Designing a nanobody against an RND transporter

Our target is an RND transporter from Hydrogenophaga, or possibly one domain of it: MHQPSSRTLQRLAARLATTVLIGSATIAHSQTAPPAPASPAASPAASLPLVAAEVRKVDLRAGKITLKHGEIPNLEMPPMTMVFVVEDAALLDQLKPGDRVKFTADKRLGSYKVLTLQRDE

Our starting binder is this nanobody, numbered sequentially rather than by an antibody scheme: EVQLVESGGGLVQTGGSLRLSCTASGSTFSGFQTGWYRQVPGTQYELVAGILSDGSTNYEDSVKGRFTISRDNAKNTLYLQMNSLKPEDTGMYYCAGDLLGTDKFSWGQGTQVTVSS

Folding the sequences together gives this model.
């Protein structure tokens, strides 16, 4: 037995629009506007966001680092643990698991690369 | 359009085995970093097993020796063989990675693995 898609479930979403309109009027607050959420101005494409991370593993021989990192907005990545390529081995020389770092990353030539990395002090 | 479709999850007893599969359409796994991710309860996705862009593999310490990642390029399919399963392996498992023809990290919908004691 095949059921066509039911449109009834989609109609439940229409209730939300009505609630929003009514709620604005009920508070009777004369504030002209709350400030917008602090949306940062769009960062220039040449300035990548610094992301906090914890070092989980360093592979100096392969030029790779495993980072438990916060959100990476330019890659649309949520907080996660991931392996990155690091072409400049000097960035890895004194890192060990457990270190906290700030880094920038981007997708280059089919892989995710650390572009800058600094230890948190 | 790139799509990743996982299968092979389910309910299994402690000590059992499962094999997860992920088939890509609209792109290829070969030559790119792809892997299996597990959502850590409450906070973030963690890499369980990956095949890196140079073909090497990487595993989370808690699964080494029990899990094996592999790739069949002819079938455009990524696998995770999961042996000696433990209740702490329970979670939602996602096939994910960078793939040819995409600018973003691609994610599947996830497949549930539940390990009963």

Every structure and binding effect here is a model prediction, so experiments might tell a different story.

We begin with L52F+S56Y+F105L, which is predicted to make the binder more potent than the starting design. In CDR2, the small S56 only grazes target K64, whereas tyrosine lies against target D59, A62 and K64 and hydrogen bonds to D59. F52 keeps leucine's partners, target K64 and V83. In CDR3, L105 loses target M77 but gains a backbone hydrogen bond to target Y112. The tyrosine looks helpful, though the pose also shifts and no substitution is isolated. This mutant becomes the current lead.

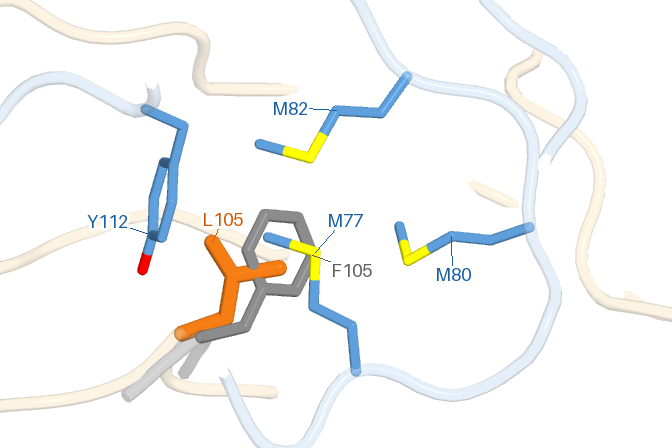
F105L beside target M77, M80, M82 and Y112, with the old binder overlaid on the new pose, the old side chain gray, the new one orange and the target blue. The close-ups each come from a single predicted structure, whose polar contacts are dashed; the text follows the consensus of the predictions, so the two can differ.

For the F52Y+L105S mutant, predicted affinity declines. No reliable pose emerges, so we can only reason from the current lead, where L105 rests on target M80, M82 and Y112. Serine is probably too small and polar for that greasy patch, although the new hydroxyl at binder position 52 may also cost something.

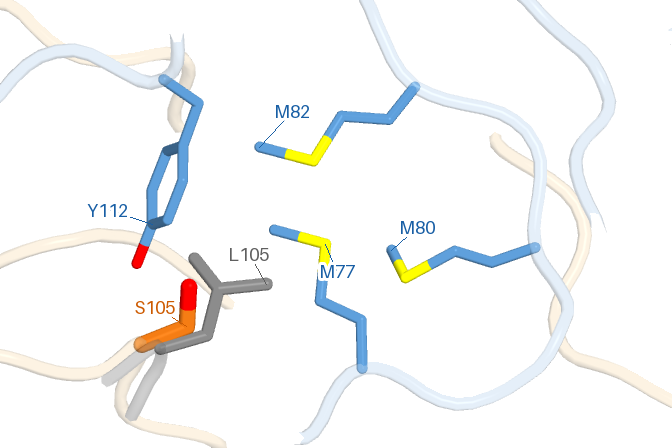
L105S overlaid on the earlier pose, near target M77, M80, M82 and Y112.

The prediction for F52K+T102N is a large decline from the current lead. Again the binder cannot be placed with confidence. F52 normally sits against target K64 and V83, so lysine would plausibly bring two positive charges together. T102 bonds to target K107 through its backbone, which leaves asparagine's effect unclear.

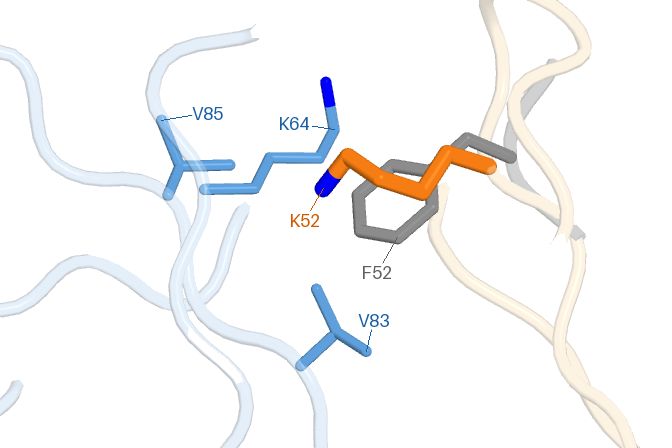
F52K overlaid on the earlier pose, near target K64, V83 and V85.

N58F+L105F is expected to make the binder more potent. In CDR2, F58 trades asparagine's hydrogen bond to target T66 for nonpolar contact with it, while still touching target V83. Restoring F105 gives up the backbone bond to target Y112 but regains target M77. Flexible methionines fit well around aromatic rings, so better hydrophobic coverage may outweigh both lost bonds. We carry both substitutions forward.

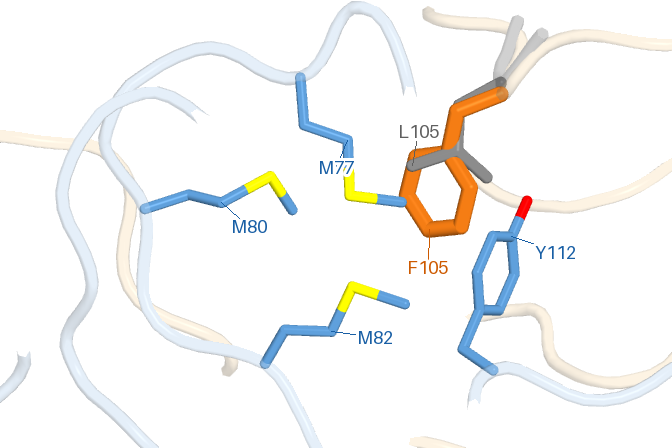
L105F among target M77, M80, M82 and Y112, with the old binder overlaid on the new pose.

For Y56R+K104R, computed affinity falls steeply. Arginine at binder position 56 loses tyrosine's packing and its hydrogen bond to target D59, and puts a positive charge near target K64. In CDR3, R104 preserves lysine's salt bridge with target E76, so suspicion falls mainly on R56.

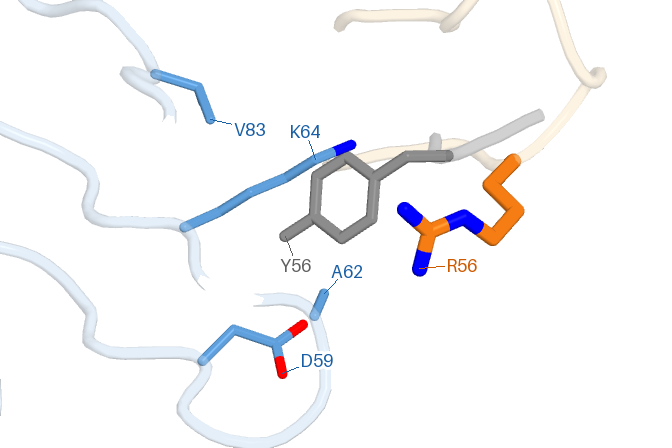
Y56R beside target D59, A62, K64 and V83.

With F32Y+L99F, the prediction is no real departure from the current lead. In CDR1, F32 touches target V85, G110, S111 and Y112, but in the shifted pose Y32 finds no lasting partner. In CDR3, F99 merely brushes target K107, where leucine had no stable contact. New packing elsewhere, including binder D98 against target K107, may compensate. We keep neither substitution.

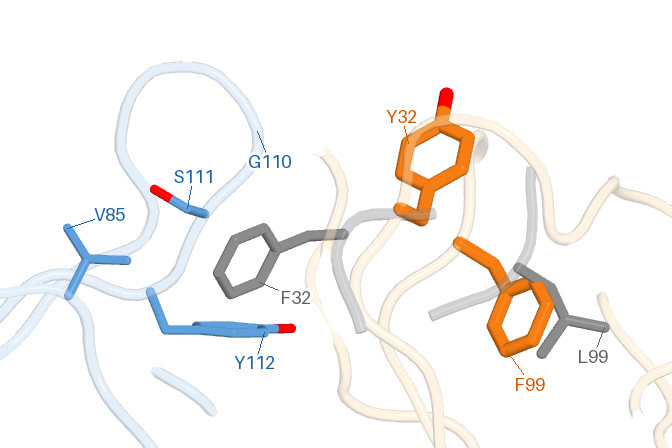
F32Y+L99F with target V85, G110, S111 and Y112.

F32Y+T102V is predicted to render the binder far more potent. Y32 touches target G110 and S111, a smaller footprint than phenylalanine's, and V102 skims target K107 just as threonine does. Next door, binder D103 gains a backbone hydrogen bond to target K107. Valine may help arrange CDR3, but other contacts disappear, and the interface does not readily explain so large a gain. This mutant is now the current lead.

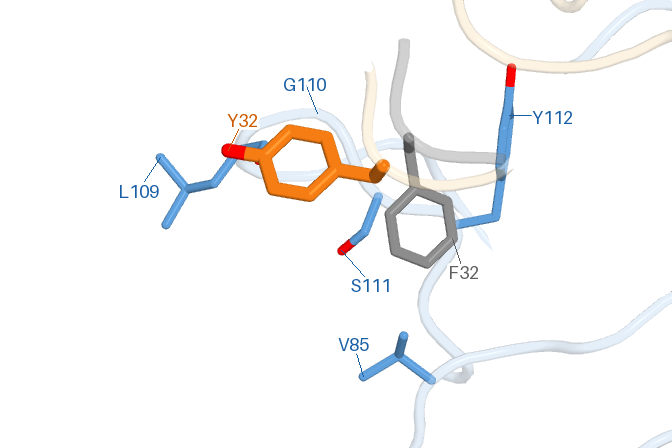
F32Y beside target V85, G110, S111 and Y112.

For Y32F+F52L+D54E, modelled affinity drops sharply. Locally, little looks amiss: F32 regains target V85 and Y112, L52 touches target K64 as well as V83, and E54 in CDR2 keeps aspartate's salt bridge to target K64. Framework contacts rearrange, with binder Q44 losing its hydrogen bond to the backbone of target H69, but no clear cause emerges.

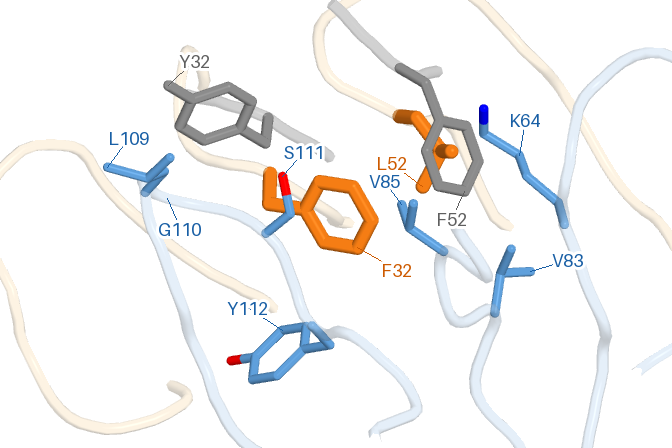
Y32F+F52L with target K64, V83, V85, G110, S111 and Y112.

The forecast for D54G+K104Q is a large loss of affinity. Two salt bridges go at once. Glycine has no side chain to offer target K64, and neutral glutamine keeps only a hydrogen bond to target E76. Charge pairing seems to matter, although we cannot divide the loss between the sites.

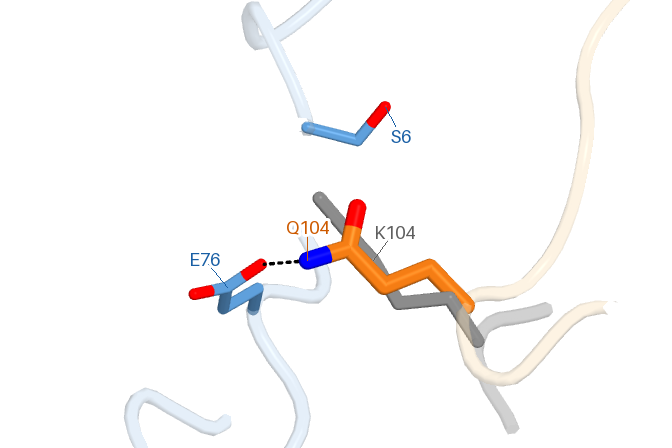
K104Q with target S6 and E76.

Y56N+K104Y+F105R is expected to leave the binder far less potent. There is no trustworthy pose to inspect, but consider what the current lead gives up: a ring against target D59, A62 and K64, a positive charge for target E76, and a ring against target M77, M82 and Y112. Burying a charged arginine in that last patch is probably costly too.

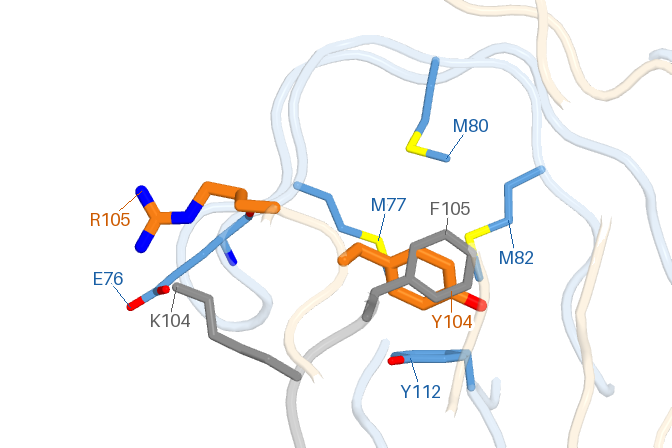
K104Y+F105R overlaid on the earlier pose, near target E76, M77, M80, M82 and Y112.

For F52N+F105L, predicted affinity declines greatly. N52 loses the ring's contact with target V83, and L105 only skims target M80 and Y112, leaving M77 and M82. Binder Y45 and L47 also lose their backbone hydrogen bonds to target T81. Remember that F105L appears in our first, improved mutant, so its cost may depend on the surrounding substitutions, or asparagine may do most of the harm.

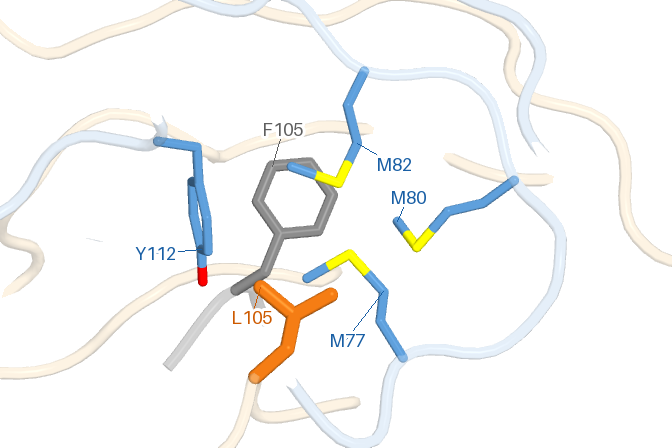
F105L among target M77, M80, M82 and Y112.

With Y32D+K104L, the computed result is a decline from the current lead. D32 replaces the ring with a hydrogen bond to target S111 and a backbone bond to target G110, while still touching S111. L104 stays against target E76 but cannot form a salt bridge. The new bonds apparently fail to make up for the missing charge pair, the missing ring, or both.

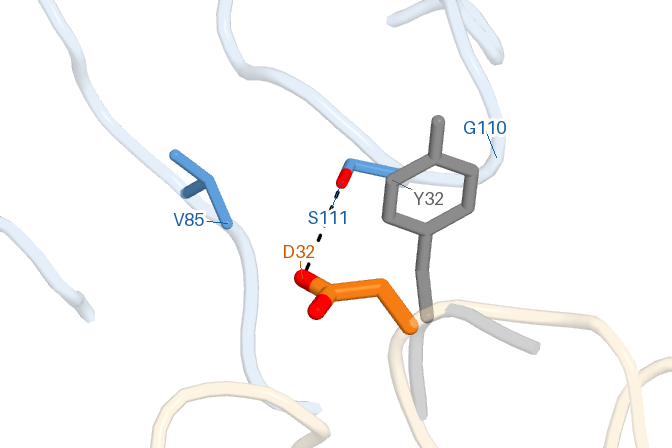
Y32D near target V85, G110 and S111, with the old binder overlaid on the new pose.

Y32F+F58L+F105Y is predicted to make the binder much less potent. F32 spreads onto target V83, F84, V85 and Y112, and Y105 adds target M80, while L58 keeps target K57 and V83 but loses T66. Perhaps leucine is too small, or the hydroxyl of Y105 sits poorly among methionines. Either way, touching more of the target does not guarantee a better prediction.

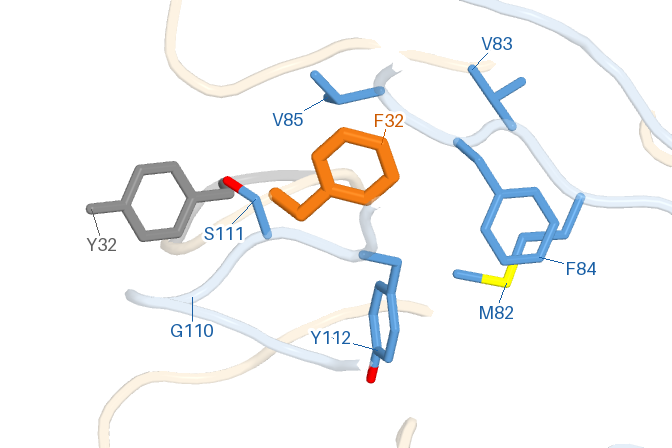
Y32F with target V83, F84, V85, G110, S111 and Y112.

For Y32F+Y56S, expected affinity falls a long way. Serine scarcely reaches target K64 and gives up both the hydrogen bond to target D59 and the packing around it. F32 exchanges target G110 for V85 and Y112. Losing Y56 is the more visible explanation, though Y32F may contribute.

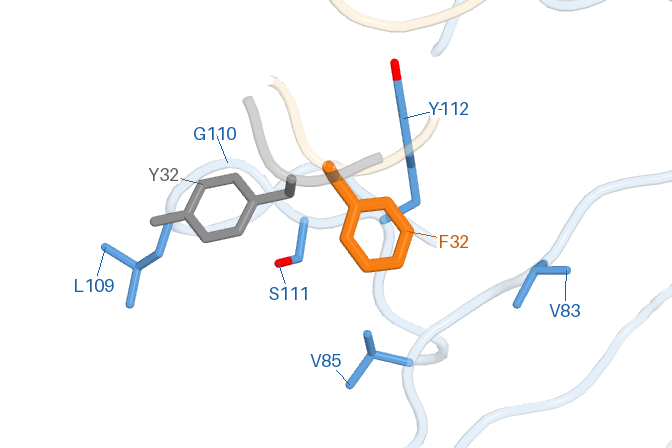
Y32F beside target V83, V85, G110, S111 and Y112.

The prediction for D54K+Y56W+F58W is a steep decline. Reversing the charge at binder position 54 removes the salt bridge to target K64. W56 lies on target A62, K64 and V83 but no longer bonds to D59, while W58 gains a hydrogen bond to target T66 and leaves K57. The pose shifts, possibly to accommodate the bulkier rings, and binder D103 loses its bond to target K107.

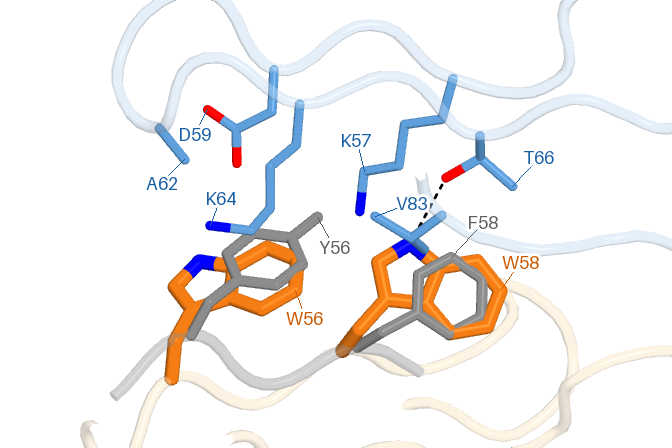
Y56W+F58W near target K57, D59, A62, K64, T66 and V83, with the old binder overlaid on the new pose.

Y56S+D103S is modelled as making the binder far less potent. Once more, serine cannot reproduce tyrosine's contacts with target D59, A62 and K64. S103 only grazes target K107 and Y112, and the backbone hydrogen bond to K107 disappears. Serine has the same backbone atoms as aspartate, so that loss suggests a change in how the loop sits.

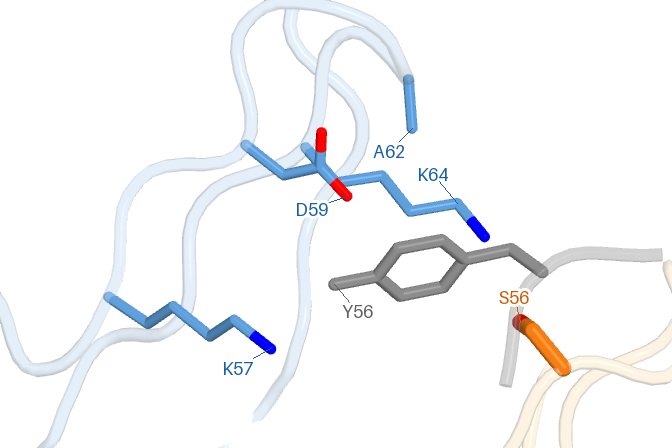
Y56S beside target K57, D59, A62 and K64.

For Y32F+D54G, computed affinity drops heavily. F32 retains only target G110, and glycine removes the salt bridge to target K64. A new bridge between binder E60 and target R56 apparently does not compensate. Both substitutions have accompanied large losses before, but neither is tested alone.

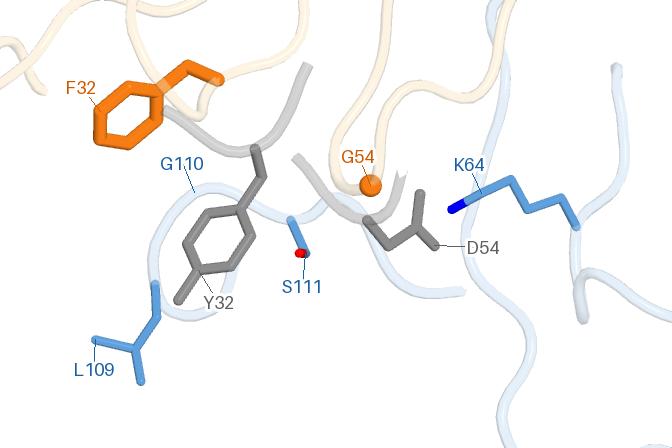
Y32F+D54G with target K64, L109, G110 and S111.

Our best design overall is therefore the lead established by F32Y+T102V. It differs from the start by F32Y+L52F+S56Y+N58F+T102V, has a confidently modelled interface, and is predicted to bind far better. Here is its sequence: EVQLVESGGGLVQTGGSLRLSCTASGSTFSGYQTGWYRQVPGTQYELVAGIFSDGYTFYEDSVKGRFTISRDNAKNTLYLQMNSLKPEDTGMYYCAGDLLGVDKFSWGQGTQVTVSS

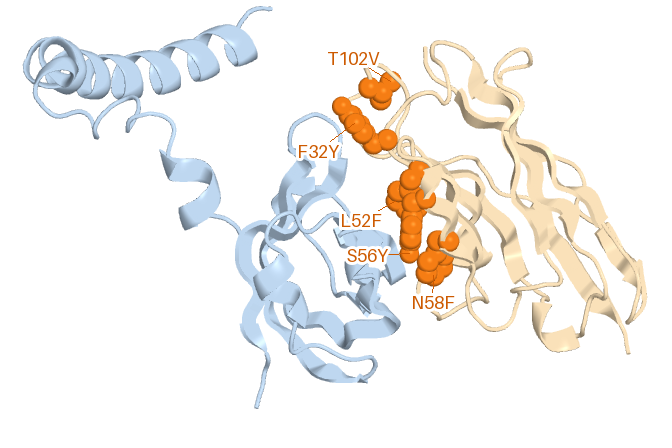
The final complex, with the target pale blue, the binder pale orange and the side chains that differ from the start as orange spheres.

So what does this target want? Bearing in mind that the substitutions always come in groups, the predictions favor an aromatic CDR2 with a well-placed negative charge: F52 on target V83, F58 across target K57, T66 and V83, Y56 hydrogen bonded to target D59, and D54 paired with target K64. In CDR3 they favor F105 against target M77, M82 and Y112, K104 paired with target E76, and D98 and the backbone of D103 engaging target K107. Binder Y32 and V102 are favored together, for reasons the contacts leave open. The framework takes part too, with Y37, Q44 and W107 around target M80, and the backbones of Y45 and L47 bonded to target T81.

The predictions disfavor mutants that put positive charge at binder positions 52, 54 or 56, near target K64, or that remove the salt bridges of D54 or K104. They also disfavor those that replace Y56 or put a polar side chain at binder position 105. What they reward is rings of suitable size on the nonpolar patches, with complementary charges beside them.